The target was Centrin-2 from Arthropoda.

Target sequence: MTTQYKRASITSVKRRSGSTKFELTEEQKTDIKEAFDLFDPNGTGTIDPKELKVAMRALGFEPKKEEIKKMVAEIDKDESGKIRFEEFLHLMTIKMAEKDVKEEILKAFKLFDDDNTGKISFANLKRVAETLGENLTDEELQEMIEEADRDGDNEINQEEFFRIMKKTSLY

Starting binder sequence: GKEEDDEEDKFEYLFDIYYYEFFRTLKDLRRFLRRKKEENEDENEEDEKKDKEKLALLLFKLWALWFLIQKIERLLNQ

Computed backbone of the complex, before any changes:
């Protein structure tokens, strides 16, 4: 029997990457404006897309070439050859929110890795589950590790931990 | 048979529960992170430990729910 509604797979559900109610501090707004103004000396309110990478580096980001191409393509759909300040501000707001999230995840990683090996072991994961009162079986915990483990050492490094959090669309 | 149908109904029920819990937990995490950003970083040592533990709980729940949902999806799609 064919149902009229199918549940969307959790892996295929599109998550809103820009759905944050993140608010910039006044210092962050000032920094973004200053970075933009370095490449808009005539006060036109626009910068050349080729300046995007350097403007982002002035804010402390190191965007990859592919990231820059995607950002420019999304901003300059009409091929006007210009990036407006509002577009730059929106993009930097998203990037700063992502950076803040990543920093918080690193703090939590240290809670898991309480023996400071740089990795999350089965024992680490079981201790966290018990400390937090979560009732997962040893088999479930082991399966979680096996799914996350890419280098085959049966432990989870920081990169693997971030990859799992990214799969949940955290950032 | 009937036993197979009952198990599939049970997995579909668990899927719905875990799916709902996943997005509720994700919403709670986003709210936590937003509040954390709005606070000054001059928290005392006890408050920072409490916040780190709450963050770890939310992340663990998301990870576990994500895993369980995917496992059930595979079983239902065989």
């Amino acid at each position: 029997m064919t149902t009229q509604y199918k549940r969307a797979s959790i892996t295929s559900v599109k998550r809103r990457s820009g759905s944050t109610k993140f608010e910039l501090t006044e210092e962050q707004k000032t920094d973004i404006k200053e970075a933009f103004d370095l490449f808009d000396p005539n006060g036109t309110g626009t910068i050349d897309p080729k300046e995007l990478k350097v403007a982002m580096r002035a804010l402390g980001f190191e965007p990859k070439k592919e990231e820059i191409k995607k950002m420019v393509a999304e901003i300059d759909k009409d091929e006007s050859g210009k990036i407006r300040f509002e577009e730059f501000l929106h993009l930097m707001t998203i990037k700063m929110a992502e950076k803040d999230v990543k920093e918080e995840i690193l703090k939590a990683f240290k809670l898991f890795d309480d023996d400071n090996t740089g990795k999350i072991s089965f024992a680490n994961l079981k201790r966290v589950a018990e400390t937090l009162g979560e009732n997962l079986t040893d088999e479930e915990l082991q399966e979680m590790i096996e799914e996350a483990d890419r280098d085959g050492d049966n432990e989870i490094n920081q990169e693997e931990f971030f990859r799992i959090m990214k799969k949940t669309s955290l950032y | 048979g009937k036993e197979e149908d009952d198990e599939e109904d049970k997995f579909e029920y668990l899927f719905d529960i875990y799916y709902y819990e996943f997005f509720r937990t994700l919403k709670d995490l986003r709210r936590f992170l937003r509040r954390k950003k709005e606070e000054n970083e001059d928290e005392n040592e006890e408050d920072e430990k409490k916040d780190k533990e709450k963050l770890a709980l939310l992340l663990f729940k998301l990870w576990a729910l994500w895993f369980l949902i995917q496992k059930i999806e595979r079983l239902l799609n065989q």

All structures and binding outcomes described here came from computational prediction rather than measurement.

The first mutant changed binder leucine 33 to alanine and isoleucine 69 to tyrosine, and was predicted to impair binding severely. Leu33 had rested against target Val101 and Glu104, and Ile69 against target Ile10. The mutant could not be placed reliably on the target. Alanine may have left a gap, or tyrosine may have crowded its neighbors, but the effects could not be separated. The starting design remained the parent, the best design so far and the basis for the next mutant.

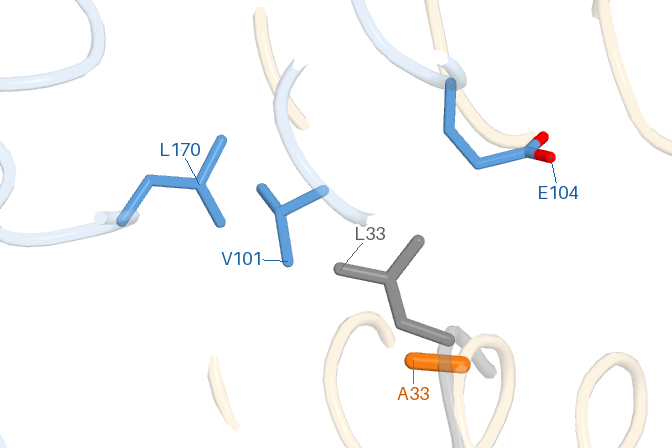
Leucine 33 to alanine, laid onto the parent's pose near target Val101, Glu104 and Leu170, with the old side chain gray, the new one orange and target residues blue. Each close-up shows one of several predicted models, with close polar atoms joined by dashes; the text follows the consensus of the predictions, so the two can differ.

Changing leucine 33 to phenylalanine was predicted to improve binding. The ring, in the binder's first helix, kept leucine's contacts with target Val101 and Glu104 and also reached target Phe22. A larger hydrophobic side chain probably filled this space more completely. Elsewhere, binder Tyr19 met target Val13, while binder Leu29 left target Leu170. This mutant became the parent.

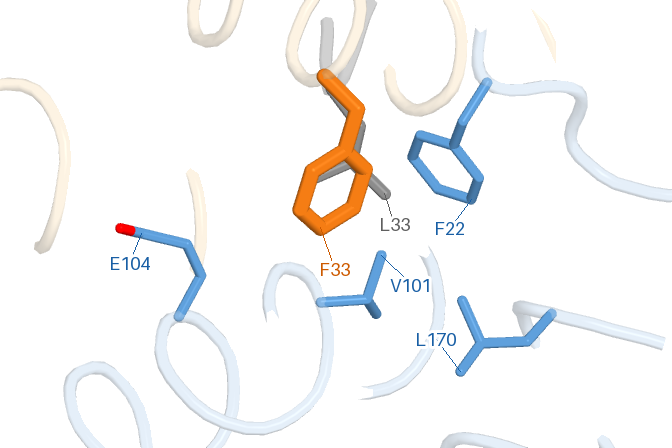
Leucine 33 to phenylalanine, with target Phe22, Val101, Glu104 and Leu170.

Glutamate 48 to glutamine and glutamate 73 to arginine, both in the second helix, were together expected to hurt badly. Binder Glu48 had only grazed target Lys107, whereas Glu73 had lain against target Ser9 and hydrogen-bonded to the backbone of Ile10. No dependable pose emerged for the mutant. Removing acidic groups near basic parts of the target may have been costly, though neither mutation could be blamed individually. Both were dropped.

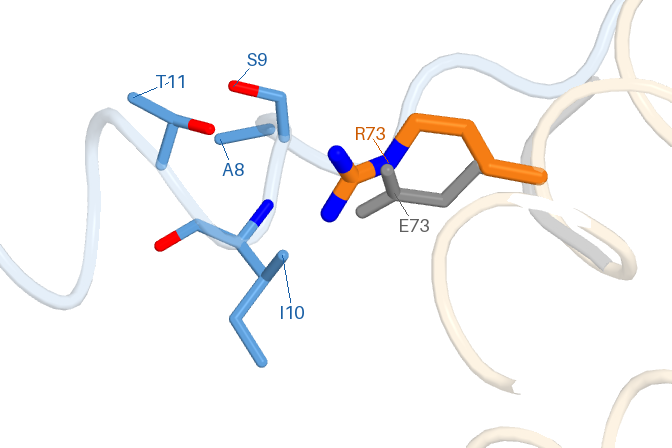
Glutamate 73 to arginine, overlaid on the parent's pose beside target Ala8, Ser9, Ile10 and Thr11.

Mutating alanine 64 to arginine was predicted to impair binding. Alanine had sat against target Met144; arginine touched Leu136 as well, but the binder shifted. Among other rearrangements, binder Trp63 lost target Met165 and binder Phe60 gained Met144. A long, charged side chain probably fitted poorly between these hydrophobic residues, so the added contact brought no net benefit. The parent was kept.

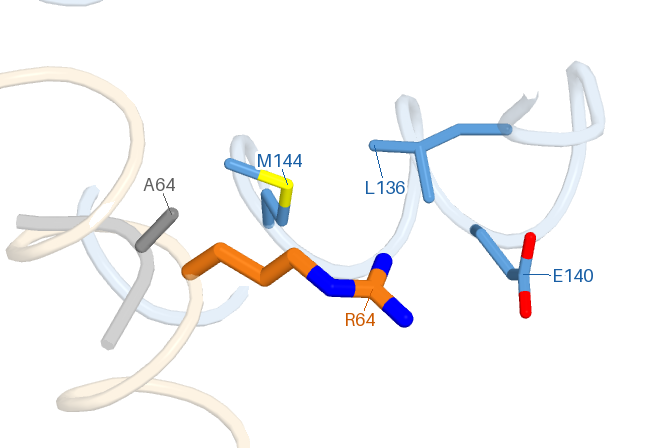
Alanine 64 to arginine, with target Leu136, Glu140 and Met144.

For alanine 56 to tyrosine, the prediction was a large loss of binding. The alanine methyl group, on the second helix, had fitted against target Leu111, and with tyrosine there the binder had no trustworthy placement. The likely cause was too little room for an aromatic ring where the helix lay close to the target. Alanine stayed.

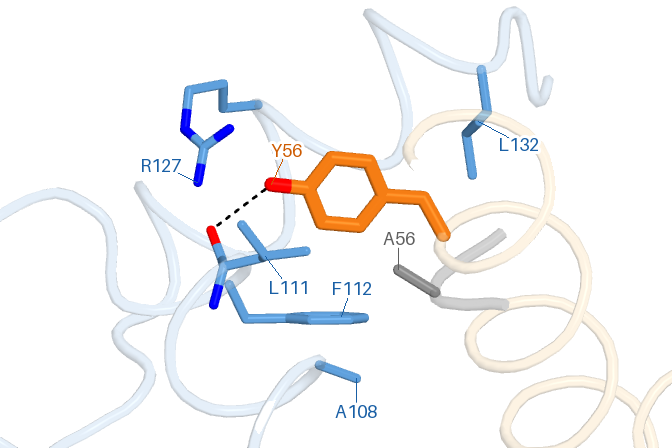
Alanine 56 to tyrosine, with target Ala108, Leu111, Phe112 and Leu132.

Replacing binder phenylalanine 22 with serine was also expected to hurt greatly. The ring had contacted target Ile10, Lys14 and Thr168, bridging residues far apart in sequence, while serine made no lasting contact. Binder Phe15 and Asp16 also lost their hold on target Arg7. A small polar group apparently could not replace the ring's broad surface, and the mutation was discarded.

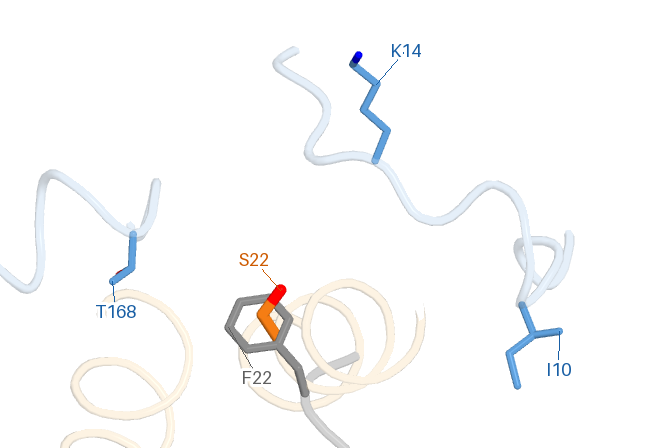
Binder phenylalanine 22 to serine, with target Ile10, Lys14 and Thr168.

Alanine 64 to aspartate was predicted to impair binding severely. Where alanine had nestled against target Met144, aspartate left the complex without a credible pose. Burying a carboxylate against a nonpolar surface is costly, and aspartate also favors helices less than alanine does. Since both charges had now fared worse here, the site seemed to prefer a small, uncharged residue. The parent was unchanged.

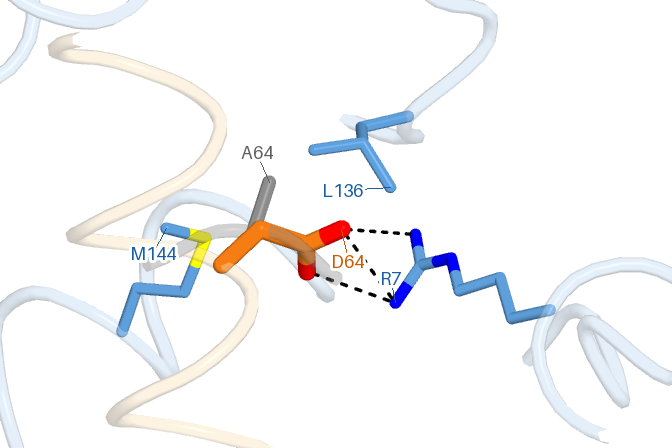
Alanine 64 to aspartate, with target Arg7, Leu136 and Met144.

A steep fall in binding was predicted for glutamate 73 to leucine. Leucine kept neither the contact with target Ser9 nor the hydrogen bond to the Ile10 backbone, and binder Tyr19 and Phe23 lost target Val13 and Ile10, respectively. Glutamate may have helped hold the target's N-terminal segment in place, which a side chain unable to accept hydrogen bonds would do poorly. This also fitted the earlier mutant containing Arg73. Glutamate was retained.

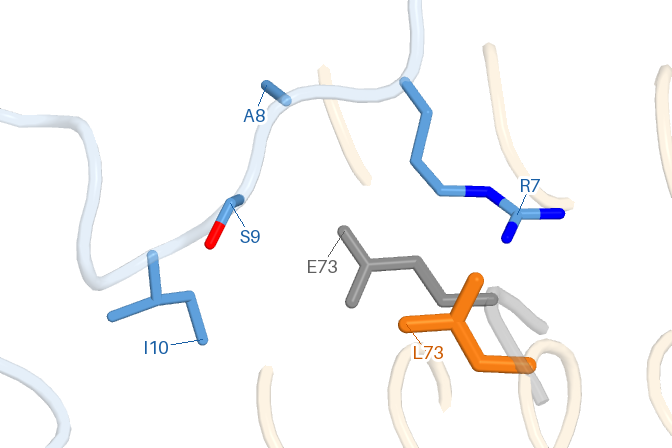
Glutamate 73 to leucine, with target Arg7, Ala8, Ser9 and Ile10.

Glutamate 12 to leucine, combined with asparagine 77 to leucine, was expected to hurt. Binder Glu12 had lacked a stable partner, and its replacement only brushed target Gln4 and Tyr5. Binder Asn77 had skimmed target Lys6, while Leu77 held no lasting contact. Such marginal contacts did not explain the decline, although neither leucine found much surface to bury. Neither was carried forward.

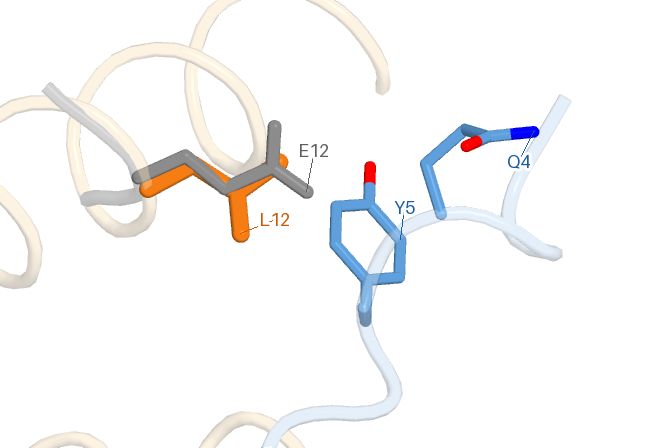
Glutamate 12 to leucine, with target Gln4 and Tyr5.

The mutation of arginine 74 to asparagine was predicted to impair binding. Near the end of the second helix, arginine had formed a salt bridge with target Glu147. The shorter, neutral asparagine found no steady partner, and binder Phe67 lost contact with Glu147 too. Both reach and positive charge probably mattered beside this acidic target helix, and arginine stayed.

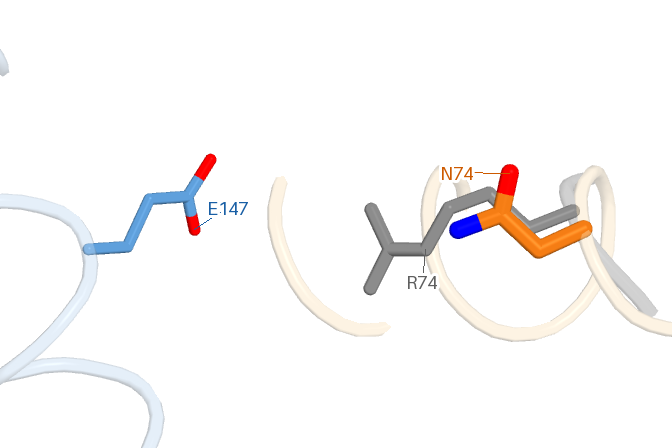
Arginine 74 to asparagine, with target Glu147.

Phenylalanine 60 to leucine, together with lysine 61 to arginine, was expected to help. Binder Phe60 had reached target Phe112, Leu125, Ala129, Glu134, Leu136 and Leu141; leucine kept only Ala129, Glu134 and Leu136 in this model. Next door, binder Lys61 had hardly reached target Glu134, whereas arginine formed a salt bridge with it. Binder Leu29 and Phe33 also gained contact with target Leu170. The gain could have come from the new charge pair, an easier fit for leucine, or both. The double mutant became the parent.

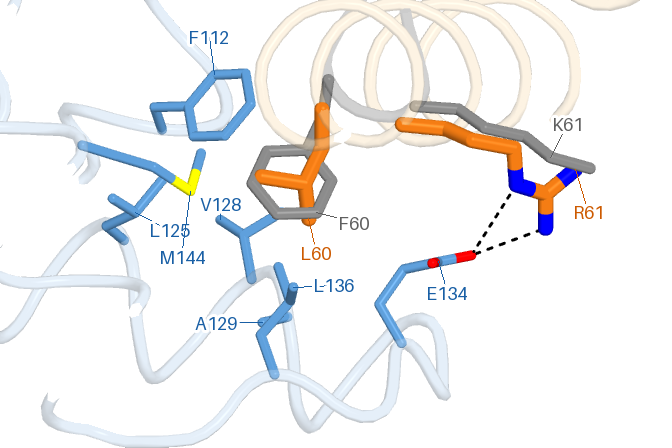
Phenylalanine 60 to leucine and lysine 61 to arginine, with target Phe112, Leu125, Ala129, Glu134 and Leu136.

Tryptophan 66 to glutamine left predicted binding about the same. Like the binder's tryptophan, glutamine lay against target Lys167 and Thr168, and it added a hydrogen bond to the Thr168 backbone. That bond may have offset the loss of aromatic surface. With no clear advantage for the mutant, the parent kept tryptophan.

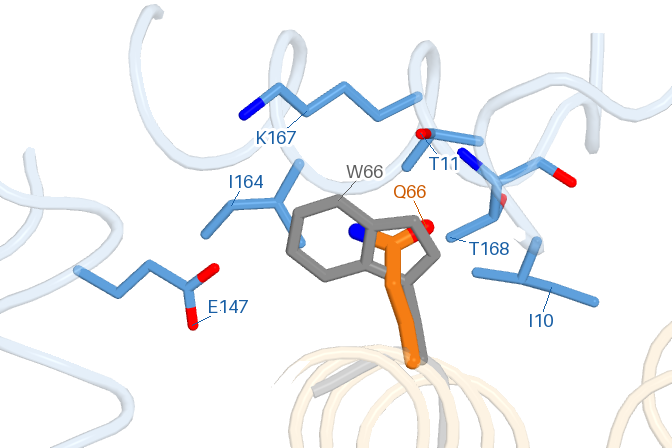
Tryptophan 66 to glutamine, with target Ile164, Lys167 and Thr168.

Alanine 56 to proline, paired with leucine 59 to phenylalanine, was predicted to impair binding greatly. Proline kept alanine's contact with target Leu111 but lost Phe112. At binder position 59, phenylalanine retained target Ile105 and Met165 but exchanged Phe161 for Ala108 and Leu170. The salt bridge from binder Lys37 to target Asp100 also disappeared. Proline lacks the backbone hydrogen that a helix needs and may have distorted it, though the bulkier ring could also have contributed. Both mutations were dropped.

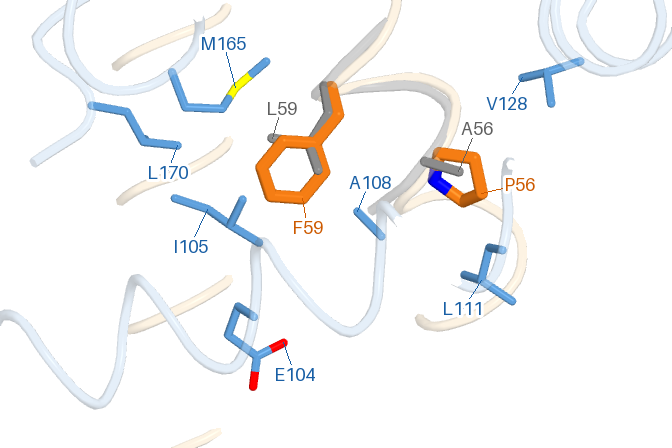
Leucine 59 to phenylalanine and alanine 56 to proline, with target Ile105, Ala108, Leu111, Met165 and Leu170.

Changing arginine 34 to alanine was expected neither to help nor to hurt. Neither side chain at this first-helix position engaged the target consistently, so there was probably little to lose. The parent stood.

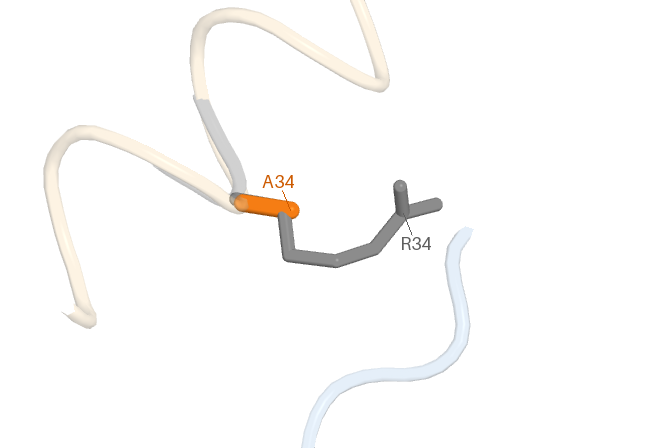
Arginine 34 to alanine, with no target residue near enough to be drawn.

Phenylalanine 67 to threonine was predicted to improve binding. The binder's ring had lain against target Glu143 and Met144; threonine kept both and added Glu147. Nearby, binder Trp63 gained a hydrogen bond to the target's Met144 backbone and a contact with Ala148, while giving up Ile164. A smaller, polar residue may have suited this acidic surface and let the tryptophan settle differently. This mutant became the parent.

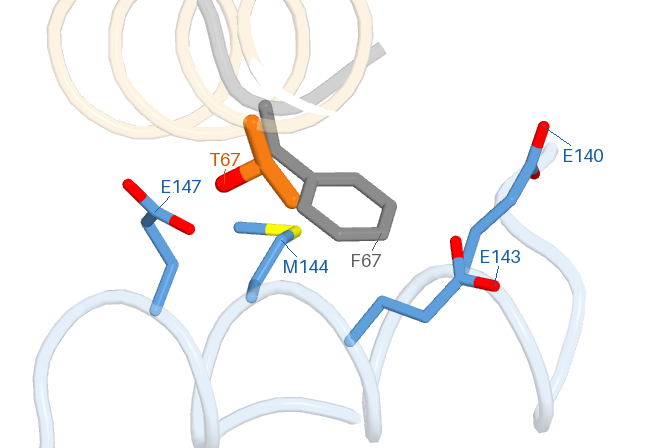
Phenylalanine 67 to threonine, with target Glu140, Glu143, Met144 and Glu147.

Arginine 34 to alanine, repeated on the new parent, again made no appreciable difference to predicted binding. Here arginine just brushed target Phe22, and alanine had no persistent contact. A salt bridge appeared between binder Asp16 and target Arg7 without a net gain. Position 34 still seemed peripheral, and the mutation was not adopted.

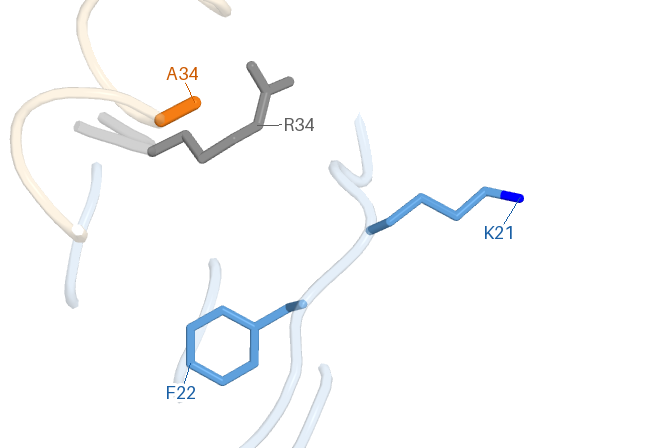
Arginine 34 to alanine, with target Lys21 and Phe22.

With leucine 59 to isoleucine and lysine 71 to arginine, binding was predicted to stay roughly level. Binder Ile59 kept target Phe161 and Met165 and traded Ile105 for Ala108 and Phe112. Binder Arg71 preserved lysine's salt bridge with target Glu143. Each mutation conserved the chemistry of its site, which plausibly explained the tolerance. The parent was retained.

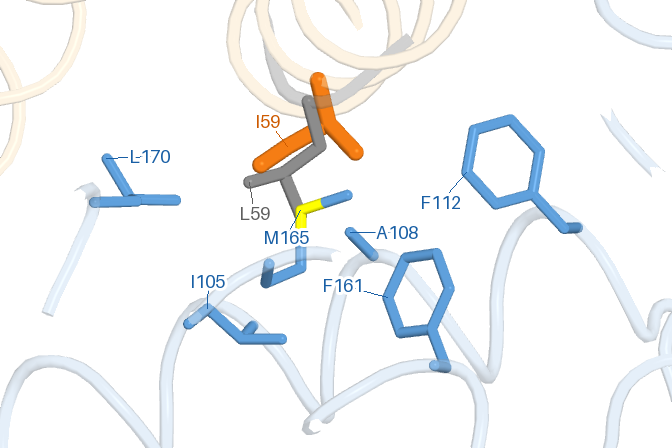
Leucine 59 to isoleucine, with target Ile105, Ala108, Phe112, Phe161 and Met165.

The best design overall carried leucine 33 to phenylalanine, phenylalanine 60 to leucine, lysine 61 to arginine and phenylalanine 67 to threonine. It was predicted to bind far better than the starting design, and its interface was modelled with confidence.

Final binder sequence: GKEEDDEEDKFEYLFDIYYYEFFRTLKDLRRFFRRKKEENEDENEEDEKKDKEKLALLLLRLWALWTLIQKIERLLNQ

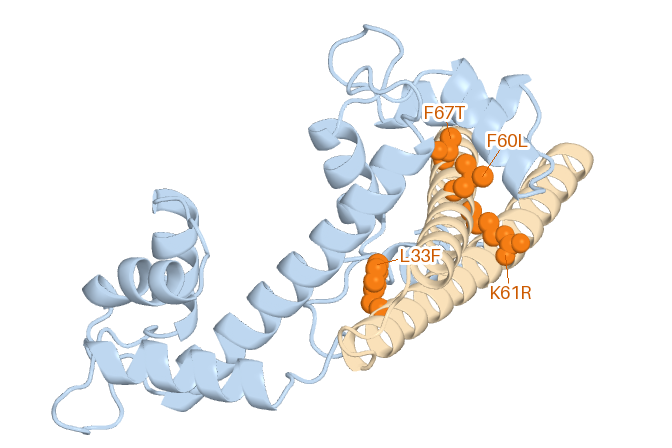
The whole final complex, with the target pale blue, the binder pale orange and side chains that differ from the start as orange spheres.

The predictions favored a binder whose second helix laid hydrophobic side chains against the target's nonpolar surface: aliphatic residues at 59 and 60, near target Phe112, Leu136 and Phe161, and Trp63, never mutated, against Leu125, Met144 and Met165. Between them, positions 56 and 64 did best as alanine. On the first helix, phenylalanine was preferred at 22, by target Thr168, and at 33, by target Phe22 and Val101.

Around this core, the models favored basic residues at binder positions 61, 71 and 74, facing target Glu134, Glu143 and Glu147, and threonine over phenylalanine at 67. Glutamate was preferred at 73, although its contacts did not persist in the final model. Position 34 tolerated alanine, and 66 tolerated glutamine. The predictions argued against bulk at 56, charge at 64, a small polar residue at 22, and loss of the charges at 73 or 74. Less certainly, since these came in paired mutations, they also disfavored proline in the second helix and extra leucines at the interface's edge.